# Editing a nanobody against aldose 1-epimerase

The starting design is a nanobody whose CDR2 lies along the helix carrying target E49 and D53. CDR3 reaches the helix spanning target N16 to M24 and joins framework residues around target L78 and F79. The target is aldose 1-epimerase, possibly just one domain of it.

All structures and binding verdicts here are predictions, untested by experiment. Each variant is built on and compared with the incumbent, the best design so far. Numbering is sequential along each chain, with no antibody scheme.

## The binding loops

Y32S/Y59K/Y112W replaces three tyrosines. Binder Y32 lies against target Q56, Y59 covers target F57, L74 and P75, and Y112 hydrogen-bonds to target N16 while touching L59. The model makes this a step backward. No reliable pose emerges, so the loss cannot be assigned to any one ring.

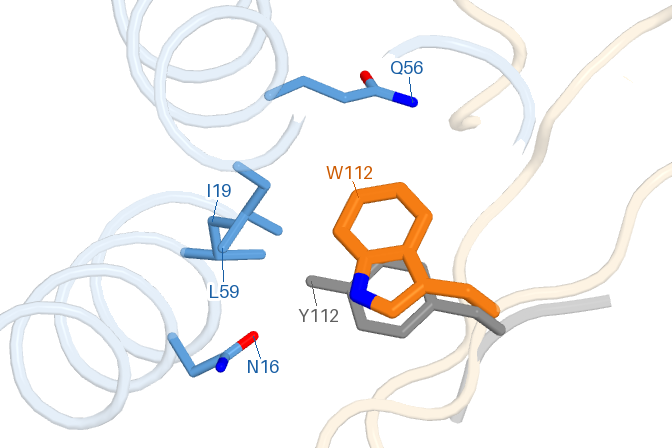
Y112W near target N16, I19, Q56 and L59, with the old side chain gray, the new one orange and target residues blue. In every panel, a dashed line is a polar contact in that particular model; some don't hold up in repeat predictions, and the text doesn't count them.

In P33S/I57W/A98L, binder P33 starts against target L78 and F79, A98 grazes F79, and I57 has no steady partner. Applied to the incumbent, these edits strongly disfavor predicted binding. The pose is uncertain, though crowding by the larger side chains or a loosened CDR1 could be responsible.

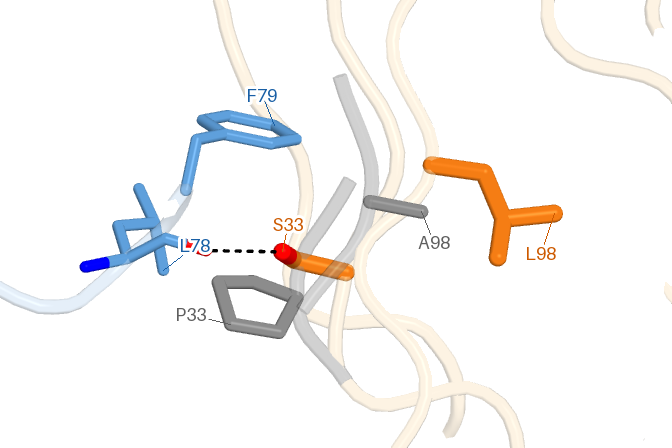
P33S and A98L beside target L78 and F79.

V103Y/V110F enlarges two binder valines, V103 on target M20 and D23, and V110 on target I19 and M20. Computed affinity is on par with the incumbent, which stays. Binder Y103 adds backbone hydrogen bonds to target D23 and K27, but the pose shifts, F110 leaves target M20, and Y101 loses its bond to target D23. Gains and losses seem to cancel.

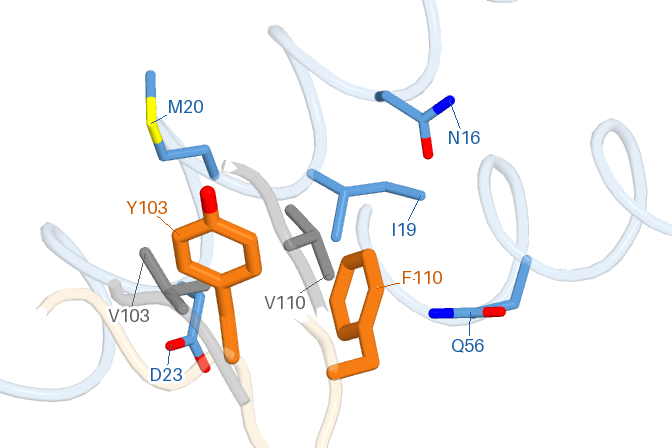
V103Y and V110F with target N16, I19, M20, D23 and Q56.

Next is W53Y/Y101W/I105T. Binder W53 rests on target E49 and I105 on target M24, while Y101 lies among target I19, D23 and Q56, hydrogen-bonding to D23. This looks like an improvement in the model and becomes the incumbent. Binder W101 keeps that bond and reaches target L52, Y53 adds a backbone hydrogen bond to target D53, and T105 still touches target M24. An indole offers more surface while remaining a donor, which plausibly helps, but the credit belongs to the set.

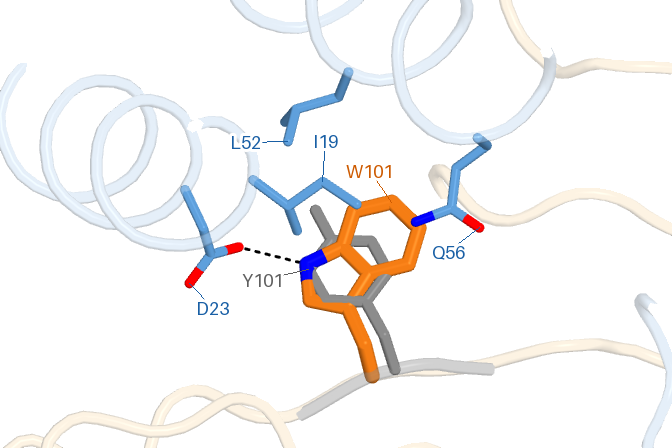
Y101W among target I19, D23, L52 and Q56.

## The target's N16, F57 and their neighbors

P33L/Y59D/Y112I changes binder P33, now against target Q56, along with Y59 on the target's F57 patch and Y112 at target N16. Together they weigh heavily against predicted binding. There is no dependable pose, but aspartate seems a poor match for a nonpolar patch, and isoleucine's side chain cannot hydrogen-bond.

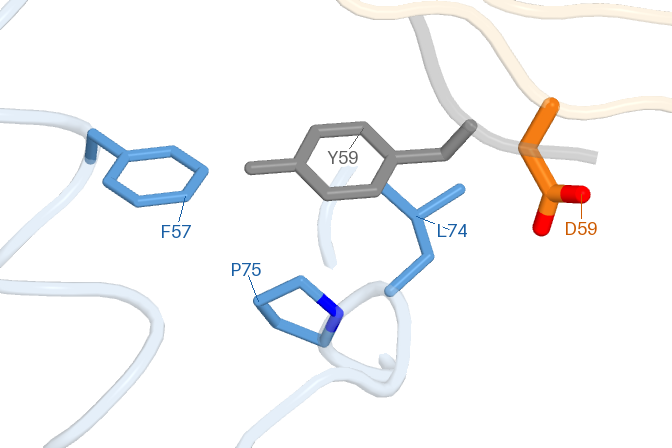
Y59D facing target F57, L74 and P75.

I57V/Y112Q shortens binder I57, which now touches target F57, and replaces the tyrosine meeting target N16 and L59. Predicted affinity falls far below the incumbent's. Binder V57 keeps its contact, whereas Q112 finds no steady partner, and the hydrogen bonds from binder R99 to target L78 and W101 to target D23 disappear. I suspect position 112, where polarity alone may not replace the ring's reach.

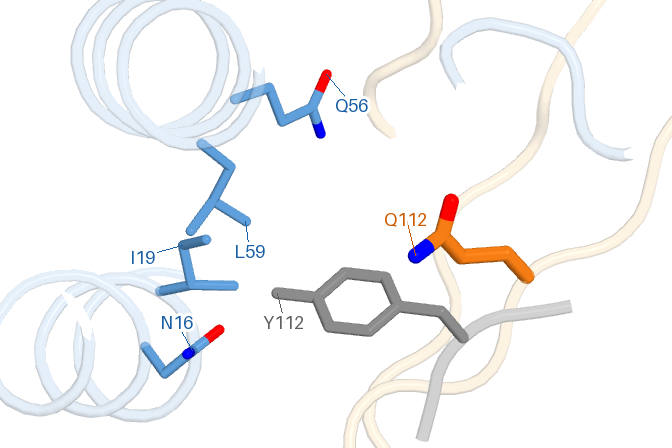
Y112Q near target N16, I19, Q56 and L59.

Y59N/Y112P takes the binder's rings away from the target's F57 patch and from N16 and L59. In the model, this is a long step backward. Binder N59 retains only target L74, P112 makes no lasting contact, and the same two hydrogen bonds go. Both replacements are probably too small to cover these surfaces.

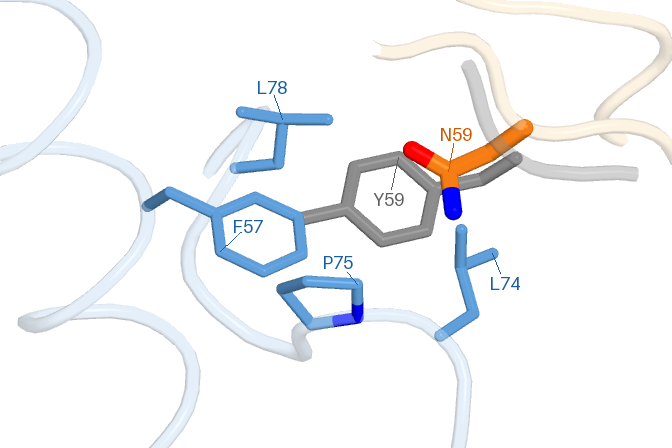
Y59N with target F57, L74, P75 and L78.

## The E49 helix and the L78 loop

I31H/Y53N alters binder I31, against target H26 and E49, and Y53, which rests on target E49 and bonds to D53 through the backbone. The pair strongly disfavors modelled binding. Binder H31 merely brushes target D53, while N53 keeps the backbone bond but leaves target E49. The lost side-chain packing is a likely cost.

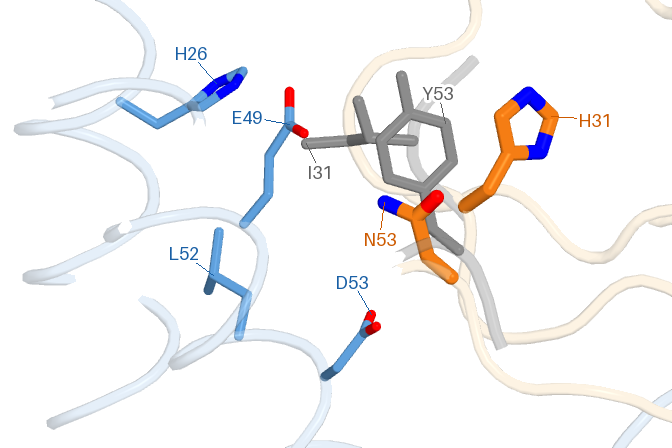
I31H and Y53N near target H26, E49, L52 and D53.

M34F/R54L/W101K involves binder M34, just grazing target F79, W101, bonded to target D23, and R54, which lies along target I46, E49 and S50 and forms a salt bridge with E49. Computed affinity drops sharply. No trustworthy pose remains, but leucine cannot pair with a carboxylate, and lysine lacks the indole's broad face.

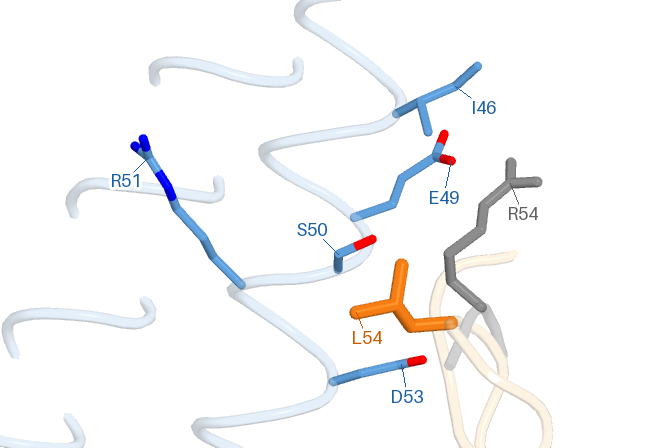
R54L laid onto the earlier design's pose, with target I46, E49, S50, R51 and D53.

M52L/R54F edits binder M52, against target D53 and Q56, and the arginine paired with target E49. It looks like a major setback in the prediction. The model cannot place it confidently, though a phenyl ring presumably offers this acidic surface little in exchange for the lost charge.

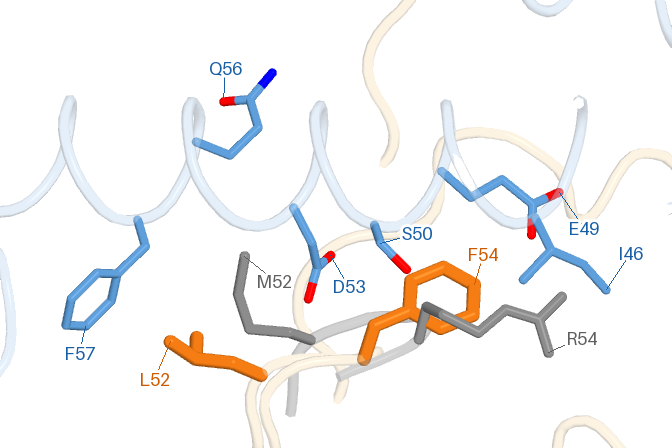
R54F and M52L with target I46, E49, S50, D53, Q56 and F57.

P33E/R99F changes the binder proline at target Q56 and R99, which lies against target L78 and F79 and hydrogen-bonds to the L78 backbone. Applied to the incumbent, it greatly weakens predicted binding. The pose is unresolved, but phenylalanine, however suited to nonpolar neighbors, has no side-chain donor for that backbone.

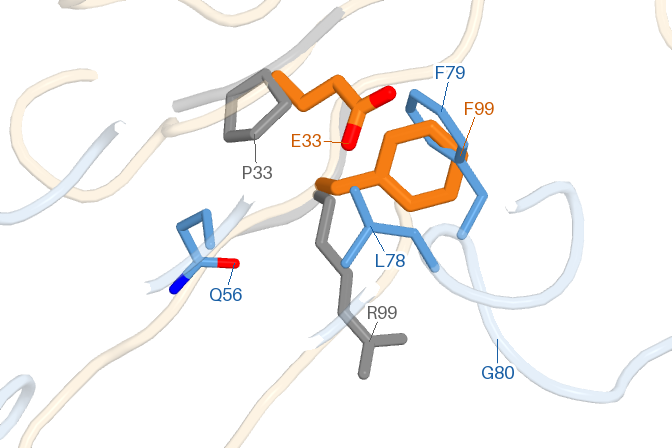
R99F and P33E laid onto the earlier design's pose, near target Q56, L78, F79 and G80.

## CDR2 from target S50 to P75

I55D/Y59W replaces binder I55, which touches target S50 and D53 and has a backbone bond to D53, and Y59, on target F57, L74 and P75. Predicted affinity improves, and this becomes the incumbent. Binder D55 gains a hydrogen bond to target S50, W59 covers target F57 and P75, and F37 picks up target E76. The new bond and broader ring may outweigh placing an acid close to target D53, though neither edit is tested alone.

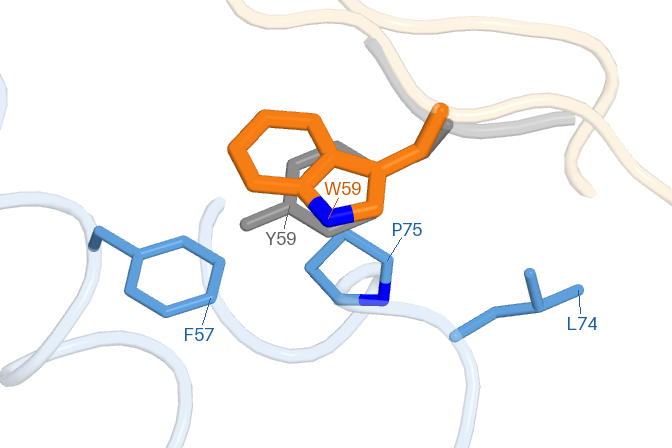
Y59W against target F57, L74 and P75.

Y53W/W59Y restores two starting residues, replacing binder Y53 on target E49 and W59 on target F57 and P75. The model sees a large step backward. Binder Y59 reaches target L74 and L78 as well, but W53 loses target E49, and framework F37 and F47 both leave target E76. Ring choice may affect how the whole nanobody seats, although the contacts hardly explain so large a drop.

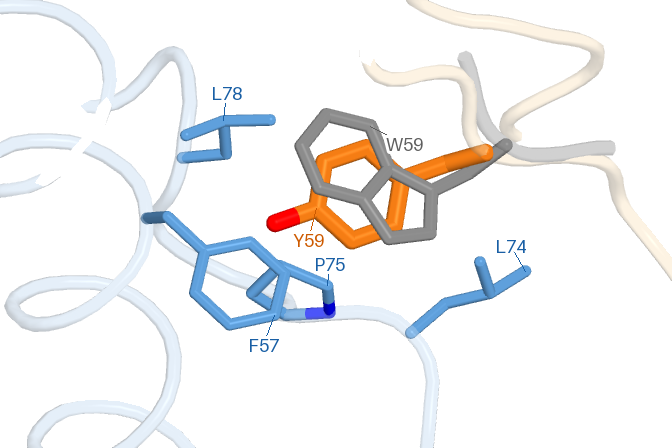
W59Y with target F57, L74, P75 and L78.

## CDR3 and its partners in the other loops

R99K/Y112L replaces the binder arginine on target L78 and F79 and the tyrosine on target N16 and L59. These edits strongly disfavor computed binding. Binder K99 bonds to the backbone of target G77 instead and loses F79, while L112 has no steady contact. Keeping only the charge at one site and hydrophobicity at the other is apparently insufficient.

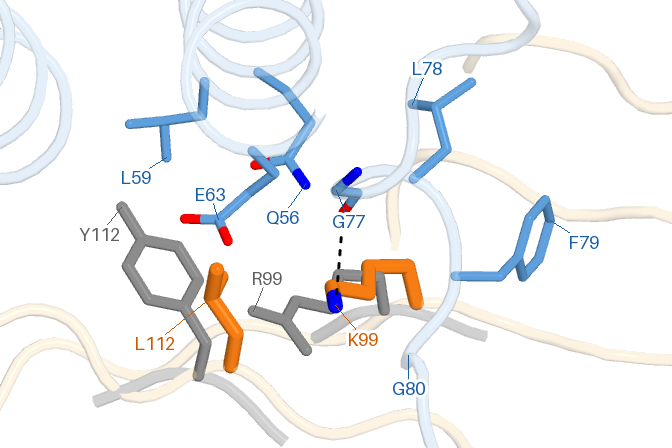
R99K and Y112L with target Q56, L59, E63, G77, L78, F79 and G80.

R54L/V103T edits the binder arginine at target E49 and the valine on target M20, D23 and M24. Modelled affinity declines steeply. No convincing pose forms. Since threonine nearly preserves valine's shape, the missing salt bridge is my first suspect.

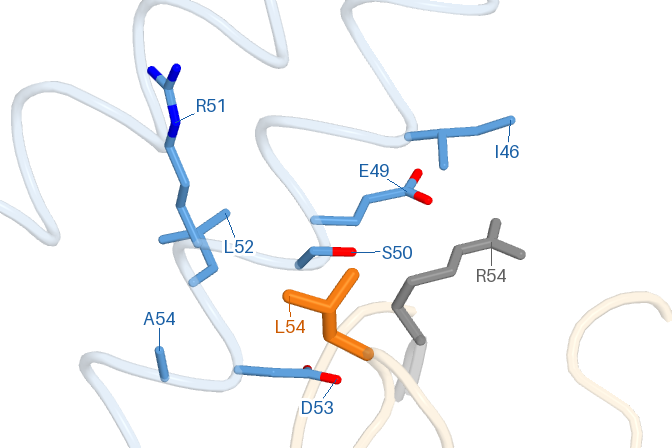
R54L laid onto the earlier design's pose, beside target I46, E49, S50 and D53.

P33T/G35A/R99Y changes binder P33 at target Q56, G35 at the edge of target F79, and R99 on target L78 and F79. In the prediction, this looks much worse. With the pose uncertain, I can only guess that tyrosine cannot reproduce arginine's geometry or that CDR1 is disturbed.

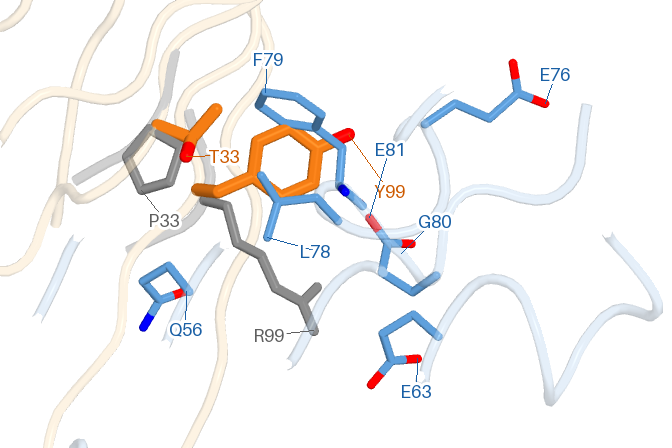
R99Y and P33T laid onto the earlier design's pose, near target Q56, L78 and F79.

R54S/R99P replaces the binder arginines serving target E49 and the L78 backbone. Predicted binding suffers badly. The pose shifts, leaving binder S54 just brushing target D53, while P99 still touches target L78 and F79 without the hydrogen bond. New bonds from binder S29 to target E49 and W59 to the target H72 backbone apparently fail to compensate.

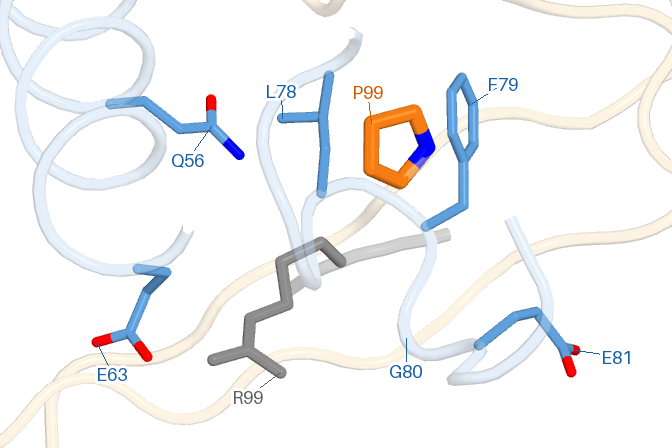
R99P near target Q56, L78, F79 and G80.

P33L/T114V alters binder P33, against target Q56, and T114, which touches target F79 and hydrogen-bonds to its backbone. Computed affinity ends up far below the incumbent's. There is no reliable pose, but valine lacks the bonding hydroxyl, and leucine may reshape CDR1.

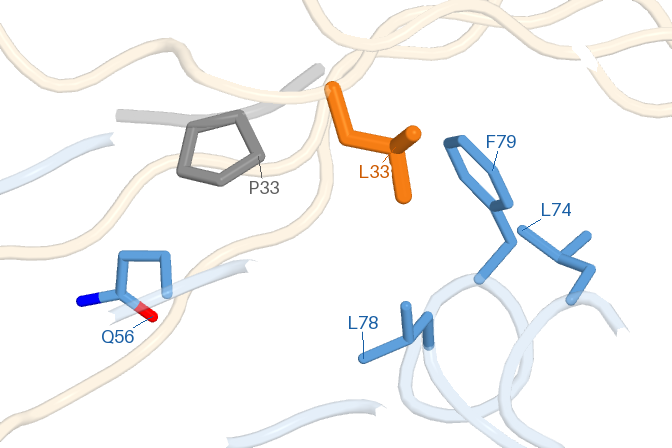
P33L with target Q56, L74, L78 and F79.

## The whole interface

The best design carries W53Y/I55D/Y59W/Y101W/I105T. Its predicted binding is far better than the start's, with moderate confidence in the interface.

Target sequence: MSYEQEFMKEFEAWVNTQIMINDMAHKESQKVYEEDQDERAKDAMIRYESRLDAYQFLLGKFENFKVGKGFHDLPEGLFGERNY

Starting design: EVQLLESGGGLVQAGDSLRLSCAASGRTSGIYPMGWFRQAPGKEREFVAAIMWRIGITYYADSVKGRFTISRDNAKNTVYLQMNSLKPEDTAIYYCAARSYRVDITLLKVDYSTYWGQGTQVTVSS

Structure prediction before any mutation:
């Protein structure tokens, strides 16, 4: 595996790790808000949701890379392979 | 499981407008992104439009750019496709799609799933 291929693999793994971490934090903030009605917990939920959006946007770039599409191309692969 | 239900299809004349809706139900936490695909008779399913959940980034196929607008109402877990200036070549079954993730803390991994609706027919007569 080339340096570039290994770097991209590690970067994608790191993005998936960020999704995991931020999903855990989101669920904890949701639990606190449901139990205490704490508006700070609601604000935290929104921040984690925005981070999750950003990381999933990055996954679209990795899907483009895997199938040889351009960086700015539509990330159709993010919806998975088309089965007809 | 996530269930997607499309509505709003029909028969219209060229130049008319239609609005499609896709309501998501079931487990809606972690849905990202959502979008529309279409399939005309004898053709492969093609991408139409997609929208991100919070940050509002949208994508459009070149063939619909400027005529179609995708939007989302997160309170209703519903995505809309406003289709203006319809042409006979827009005739197709329109499918809603959603990408979902699930975090497995025990296995320390993220699982991804894609869900599809059953489709709604749009027919545009000349």
């Amino acid at each position: 595996m080339s340096y570039e291929q290994e770097f991209m693999k590690e970067f994608e793994a790191w993005v998936n790790t960020q999704i995991m971490i931020n999903d855990m934090a989101h669920k904890e903030s949701q639990k606190v808000y449901e139990e205490d009605q704490d508006e700070r917990a609601k604000d935290a939920m929104i921040r984690y949701e925005s981070r999750l959006d950003a990381y999933q946007f990055l996954l679209g770039k990795f899907e483009n890379f895997k199938v040889g599409k351009g960086f700015h191309d539509l990330p159709e692969g993010l919806f998975g392979e088309r089965n007809y | 499981e996530v269930q997607l239900l499309e509505s709003g299809g029909g028969l219209v004349q060229a130049g008319d407008s239609l609005r499609l809706s896709c309501a998501a139900s079931g487990r809606t936490s972690g849905i990202y992104p959502m979008g529309w695909f279409r399939q005309a008779p004898g053709k492969e399913r093609e991408f139409v439009a997609a929208i991100m959940w919070r940050i509002g980034i949208t994508y459009y196929a070149d063939s619909v750019k400027g005529r179609f607008t995708i939007s989302r109402d997160n309170a209703k877990n519903t995505v809309y496709l406003q289709m203006n200036s319809l042409k006979p070549e827009d005739t197709a079954i329109y499918y809603c799609a959603a990408r979902s993730y699930r975090v497995d803390i025990t296995l320390l991994k993220v699982d991804y799933s894609t869900y599809w609706g059953q489709g709604t027919q749009v027919t545009v007569s000349s």

Final design: EVQLLESGGGLVQAGDSLRLSCAASGRTSGIYPMGWFRQAPGKEREFVAAIMYRDGITWYADSVKGRFTISRDNAKNTVYLQMNSLKPEDTAIYYCAARSWRVDTTLLKVDYSTYWGQGTQVTVSS

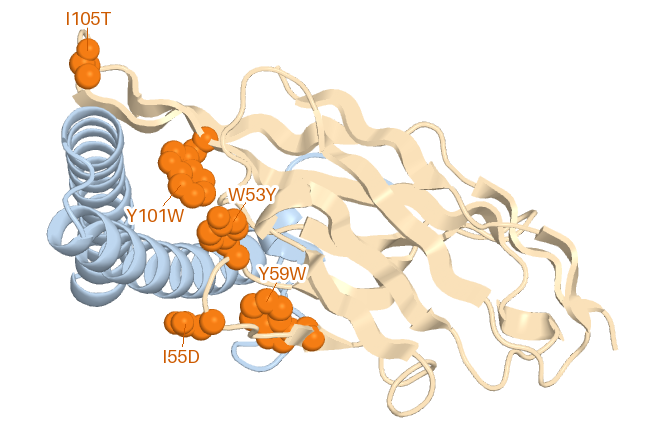
The final complex, with the target pale blue, the binder pale orange and side chains that differ from the start as orange spheres.

Because edits always come in groups, the preferences at individual positions are inferences. The predictions favor arginine at binder 54 to pair with target E49, and at 99 to hold the target L78 backbone and lie against F79. They favor tyrosine at 112 for target N16 and L59, tyrosine at 53 for target E49, tryptophan at 59 over target F57 and P75, and tryptophan at 101 to combine packing with a bond to target D23. Aspartate at 55 appears acceptable beside target S50, and T114 supplies a bond to the target F79 backbone.

They argue against replacing binder P33, R54, R99 or Y112, since every variant that does so fares worse, and against polar or charged substitutes for the ring at 59. Extra bulk at 103 and 110 brings no predicted gain. On the helices and loop alike, this target seems to prefer side chains that combine broad packing with a well-placed polar group.